# Reshaping a minibinder against a type I restriction-modification specificity protein

Target, the specificity protein from Lactobacillaceae (possibly a single domain): MKYRLSDISTIISGGTPKKKVKEYWNGSIPWITIKDFNAKKTNSFTNYISEKGLNNSSANLTKENDILISSRGTVGKLLMVKSGMAFNQSIYDIRTDTKKVNSDYLYYWLYKNIEEIKQKVHGSVFDTITRETFDLIEIALPDLSVQSEISSKIKVIDEKIEANQQINDNLVV

Starting binder, 76 residues: MISASDININSKEDLKELFGIKHLFLQALDGFGKKDEDGLKELEKKFSEALKQTKNPQLRKFLEEFFDIFKKSLSQ

The predicted pose of the binder on its target:
């Protein structure tokens, strides 16, 4: 079944609390920037905001298994996140409709196709993803059970790669 | 079902096979959007070559399991 990405997900914008207001930046809510995009997942964050910072800005919170995508700067980087994180205005949050698409399946599909997506949709070397990008991209989806089986196999391989790279990195450094 | 802990990576050659299998599994995600028979035949050929060339027996079995799921989903 073919879907537009906007038909199988909700796209959410980020925001930046006023940096001069120090009490917006003294909390424990991770505020994700492109610098945090180093792997499929992360437990390490550079910046944090308070609830006051969240509530007095256009920032929004993630839900579990949301997919963040960088929209400018280094375009097309991907990060899967846990619930309760904020993010800046250079990032879109892709929140899957779990009745139609498995979040890990969509992550790996985007990972495989992101460079082709950037070239086809914009027709150039433009370094920008827009909300309209998600209306123009189509994905063919098998049944949810097949999506789950396929993505779980890719996750196993991916996790094994990460485990062996972490061991090697620790020994080499 | 094989988990990450069931796969032994003991050499750089095993690690190269692991990356190659990831790349092939990612290519399979495009297979559901392809309607031309030549594209699907090329993907099946790549899986068959990978099965012949994969020396790590745990990775070979894992590759077989994925390919069986992929083929079954296309014949629905």

The site lay mainly along two target helices, one spanning Tyr105 to Glu116 and the other Val146 to Gln165, beside a strand carrying Ala140. The binder met it with helices 1 and 3 and its N-terminal loop.

All structures and effects on binding were computed rather than measured, with each outcome resting on a model's assessment of the interface. Each variant was made from the best design so far, called the parent.

## 1. I2V and F19Y

Scoring I2V with F19Y suggested essentially unchanged binding. In helix 1, Tyr19 kept phenylalanine's contact with target Ile161 and added a hydrogen bond to Gln165. In the loop, Ile2 had grazed target Lys153 and Val156, whereas Val2 made no lasting contact. The new hydrogen bond brought no evident net gain, and the parent stayed.

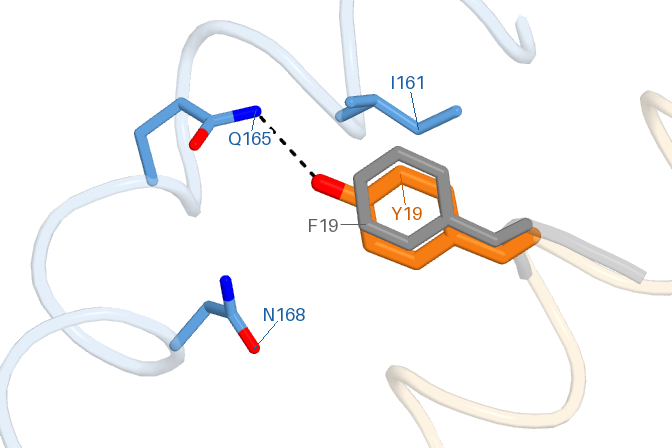
F19Y beside target Ile161, Gln165 and Asn168, with the old side chain gray, the new one orange and target residues blue. Throughout, dashed lines are the polar contacts of just the one model drawn; some don't hold up in repeat predictions, and the text doesn't count them.

## 2. K22Y and F32L

Set against the parent, the variant with K22Y and F32L was predicted to bind better. In helix 1, Lys22 had touched target Ile157 and Ile161 and formed a salt bridge with Asp158. Tyr22 lay against all three and also reached Ile154, plausibly because a broad ring suits this isoleucine-rich surface. Leu32 kept phenylalanine's contact with target Ile150 but lost Pro142.

Elsewhere, binder Phe25 reached target Lys153, Leu29 reached Ile150, and Gly33 gained a backbone hydrogen bond with Ala140, while Asp30 lost its salt bridge to Lys112. Neither replacement could be credited alone, and both were carried forward.

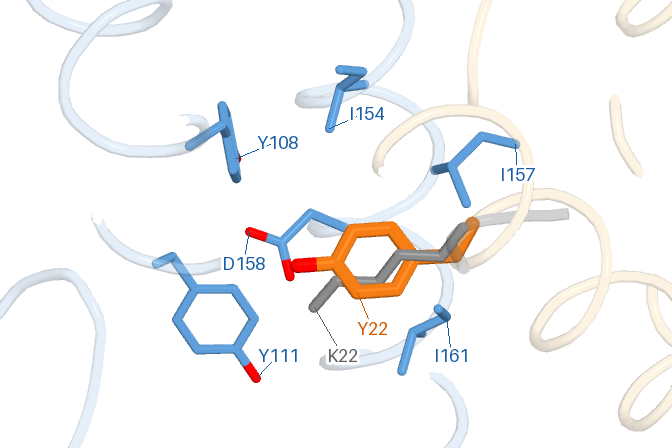
K22Y with target Tyr108, Tyr111, Ile154, Ile157, Asp158 and Ile161.

## 3. L29R

For this binder, L29R was predicted to hinder binding severely. Leu29, in helix 1, had nestled among target Tyr105, Tyr108, Trp109, Ile150 and Ile154. The binder now adopted another pose, with Arg29 forming a salt bridge to target Glu149. The hydrophobic pocket probably could not accommodate a buried charge, and leucine was retained.

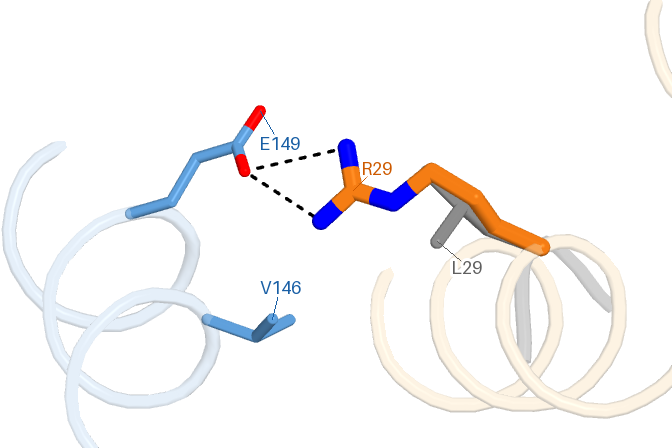
L29R with target Val146 and Glu149, the parent overlaid on the variant's pose.

## 4. K34T and F62E

Under K34T and F62E, predicted affinity fell sharply. Lys34 in helix 1 had made a hydrogen bond to target Asn113 and a salt bridge to Glu116, while Phe62 in helix 3 had covered target Lys153, Val156 and Ile157. The variant could not be placed reliably, so its contacts were unknown. A carboxylate facing that largely nonpolar patch was a plausible cause, though the replacements were not separated. Both were dropped.

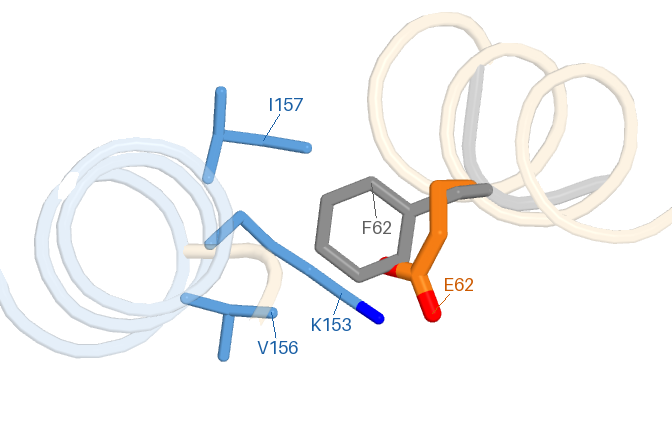
F62E with target Lys153, Val156 and Ile157, the variant overlaid on the parent's pose.

## 5. I2Q and A4I

Scoring I2Q with A4I pointed to about the same predicted binding. Gln2 lost isoleucine's faint contact with target Lys153. Ala4 had made a backbone hydrogen bond to target Lys160, whereas Ile4 only brushed Val156. These loop contacts seemed to matter little, and the parent was kept.

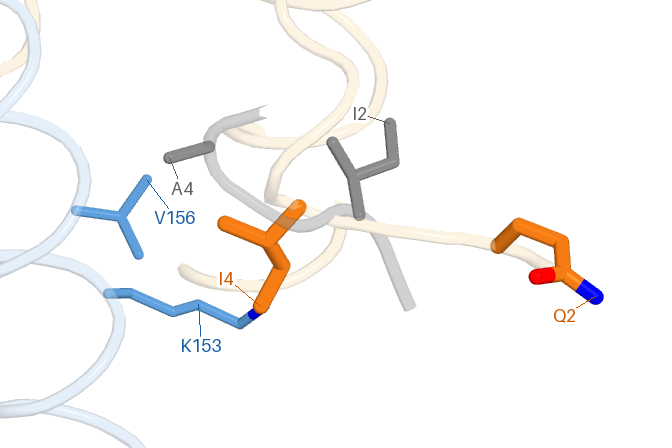
A4I and I2Q with target Lys153 and Val156, the parent overlaid on the variant's pose.

## 6. L59I

Compared with the parent, the L59I variant was indistinguishable in modelled binding. Neither side chain at this helix 3 position steadily touched the target, which probably explained the tolerance. Binder Ala4 gained contact with target Val156, while Ile7 and Phe25 lost their packing against Lys160 and Lys153, respectively. Leucine stayed.

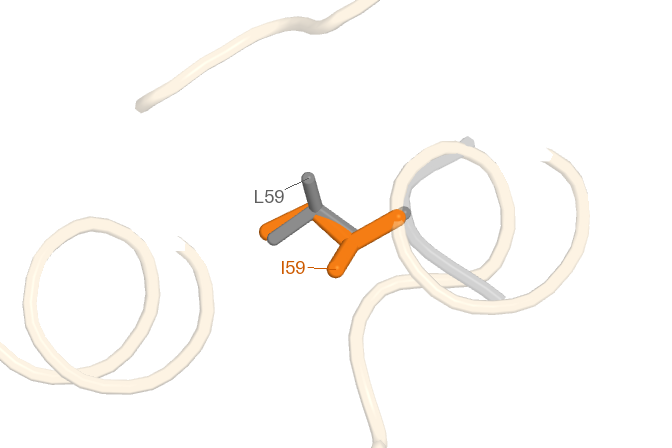
L59I, with no target residue near enough to draw.

## 7. F19V

F19V was computed to be binding-neutral for this binder. Phe19 had rested against target Ile161 and Gln165, and the smaller valine kept only Ile161. Binder Lys34 also lost its hydrogen bond to target Asn113, and Lys35 its contact with Ala140. A ring appeared unnecessary at position 19, but the replacement was not adopted.

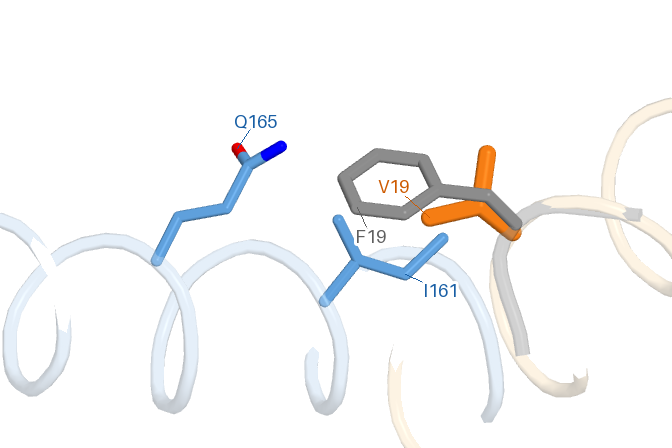
F19V beside target Ile161 and Gln165.

## 8. G33N

Under G33N, predicted affinity hardly moved. Gly33, late in helix 1, had bonded backbone to backbone with target Ala140. Asn33 also hydrogen-bonded to that backbone and lay against Trp109, Ile139 and Ala140, while binder Lys35 lost its Ala140 contact. There was apparently room for a side chain but no net reward, so glycine remained.

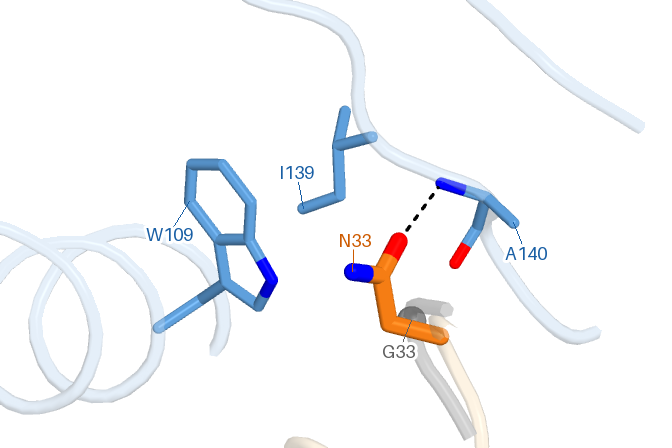
G33N with target Trp109, Ile139 and Ala140.

## 9. Y22H and K35R

Scoring Y22H with K35R suggested no real change in predicted binding. His22 kept tyrosine's contacts with target Ile157 and Ile161, lost Ile154 and hydrogen-bonded to Asp158. In the loop after helix 1, Lys35 had leaned on target Ala140, whereas Arg35 only skimmed Ala140 and Pro142. The smaller ring's polar bond may have offset its reduced packing. Neither replacement was kept.

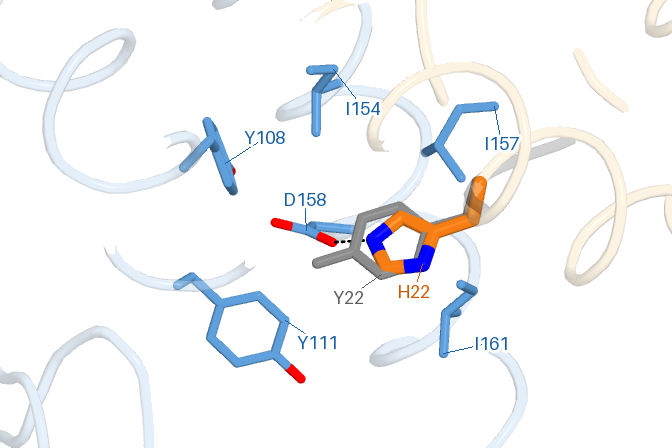
Y22H with target Tyr108, Tyr111, Ile154, Ile157, Asp158 and Ile161.

## 10. M1Q and L32Y

Set against the parent, the variant with M1Q and L32Y was predicted to bind about equally well. Gln1 exchanged methionine's packing against target Lys153 for a hydrogen bond. Tyr32 touched target Ala140 and Pro142 instead of Ile150. Binder Leu29 also lost Ile150, and Asp30 traded packing for a salt bridge with target Lys112. These exchanges may have balanced out, and the parent stood.

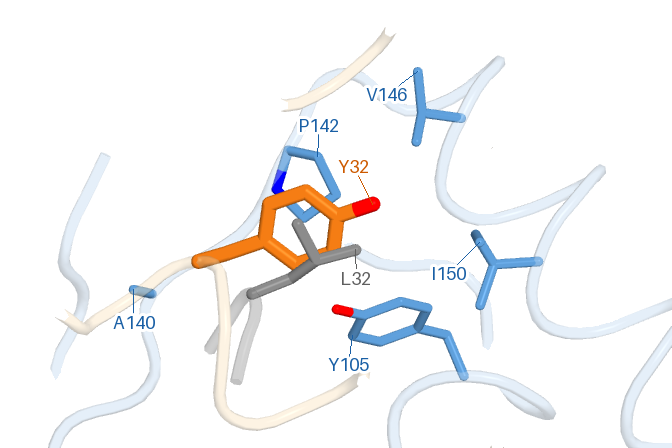
L32Y with target Tyr105, Ala140, Pro142, Val146 and Ile150.

## 11. A4V

For this binder, A4V was predicted to be neutral. The loop residue gave up its backbone hydrogen bond to target Lys160 and settled against Val156. As with isoleucine earlier, extra hydrophobic bulk here offered no apparent advantage, and alanine stayed.

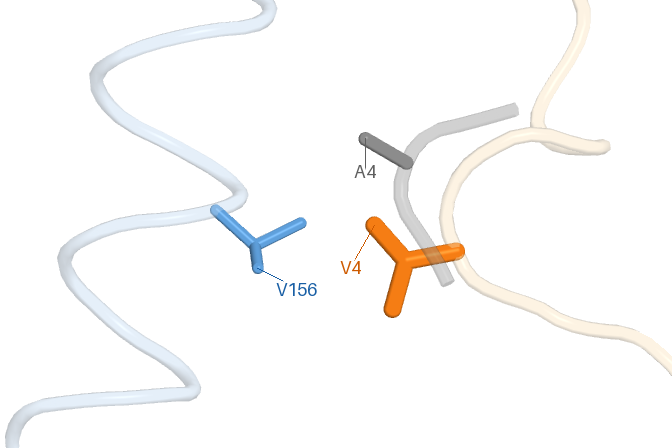
A4V beside target Val156.

## 12. F62I

Under F62I, predicted affinity rose. Ile62 touched the same target residues as phenylalanine had: Lys153, Val156 and Ile157. Binder Ala4 gained packing against target Glu159 and Lys160, as did Glu65 against Lys153. The unchanged partners at position 62 did not explain the gain, though a compact branched side chain may have let the binder sit more snugly. This variant became the parent.

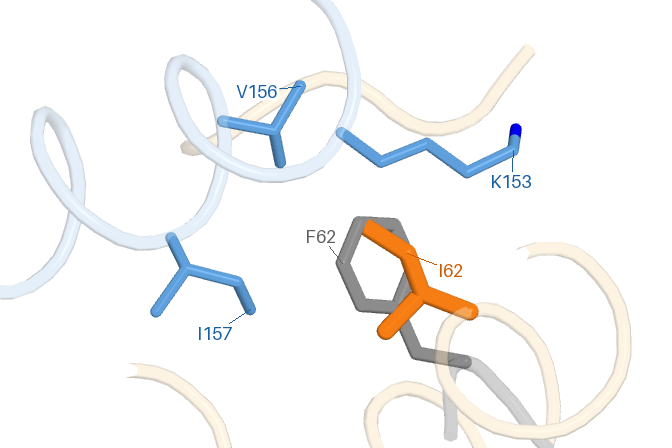
F62I with target Lys153, Val156 and Ile157.

## 13. L29W and I62Q

Scoring L29W with I62Q indicated far poorer predicted binding. The pose changed, and Trp29 had no lasting target contact where leucine had filled the pocket between the helices. Gln62 hydrogen-bonded to target Lys153 in place of isoleucine's packing against Lys153, Val156 and Ile157. Excess bulk at 29, polarity at 62, or both could have been responsible. The pair was discarded.

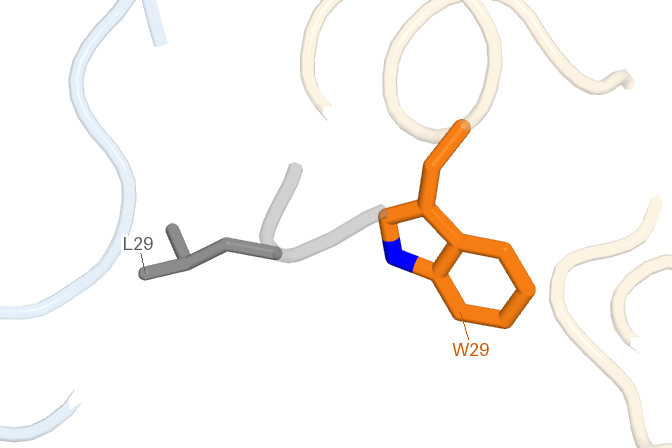
L29W, with the parent overlaid on the variant's pose and no target residue near enough to draw.

## 14. A4V and L15E

Beside the parent, the variant with A4V and L15E was indistinguishable in computed binding. Val4 kept alanine's contacts with target Glu159 and Lys160, adding Val156 and a backbone hydrogen bond to Lys160. In helix 1, Leu15 had grazed target Asn164, whereas Glu15 hydrogen-bonded to Asn168. Such peripheral bonds may gain little because water competes for them. The parent was retained.

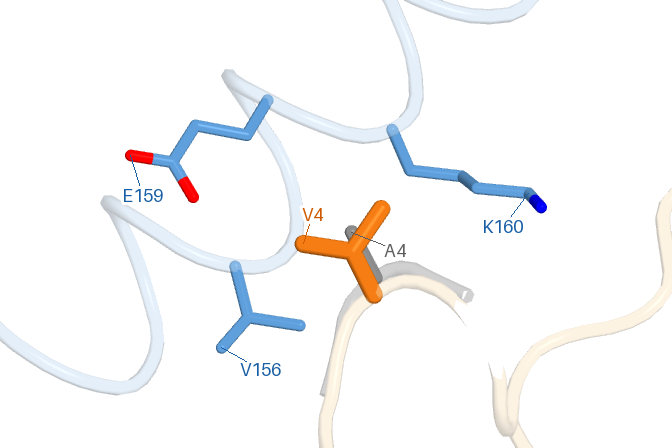
A4V with target Val156, Glu159 and Lys160.

## 15. K34V

K34V was predicted neither to help nor to hinder binding. Val34 lost lysine's bonds to target Asn113 and Glu116 and only brushed Ala140. Binder Gly33 lost its backbone bond too, but Asp30 traded packing for a salt bridge with target Lys112, and Leu32 reached Tyr105 and Pro142. Lysine thus looked dispensable, pointing to F62E as the likelier cause in variant 4, although threonine was never tested alone. The parent stayed.

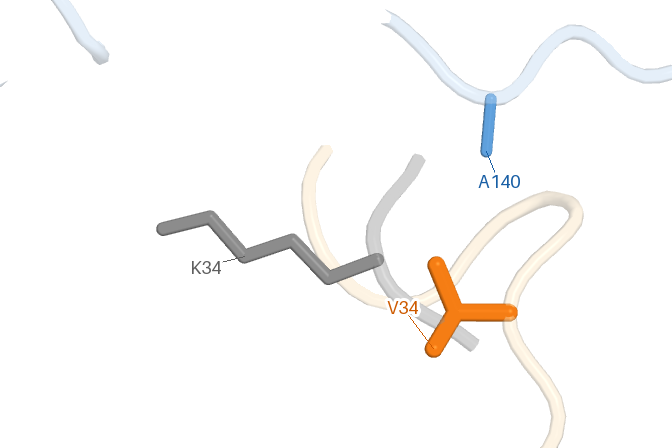
K34V beside target Ala140, the parent overlaid on the variant's pose.

## What the target wants from a binder

The best design was variant 12, carrying K22Y, F32L and F62I: MISASDININSKEDLKELFGIYHLFLQALDGLGKKDEDGLKELEKKFSEALKQTKNPQLRKILEEFFDIFKKSLSQ

It was predicted to bind better than the starting binder, and its interface was modelled with confidence.

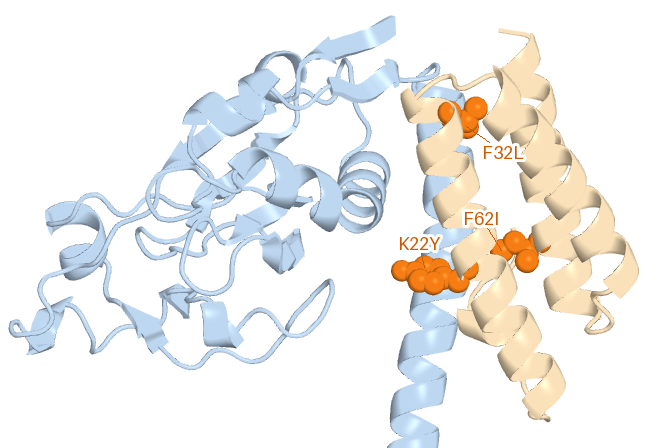
The final complex, with the target pale blue, the binder pale orange and side chains differing from the start as orange spheres.

The predictions favored a closely fitted hydrophobic core. That meant leucine at binder position 29, between the target's aromatic residues and isoleucines, and a nonpolar residue at 62, where isoleucine surpassed phenylalanine. They also favored Tyr22 together with Leu32, although variants containing His22 or Tyr32 fared similarly. Binder Leu18, Ile21, Phe25, Leu26, Phe66 and Ile69 extended the nonpolar face, and Glu65 paired with target Lys153, but none of these was varied.

The N-terminal loop and positions 15, 19, 33, 35 and 59 tolerated the replacements tried, as did 34 with valine, and extra hydrogen bonds at the rim brought no clear benefit. The predictions argued against arginine at 29 and, less certainly because they came in pairs, against a very bulky ring at 29 or a charged or polar side chain at 62.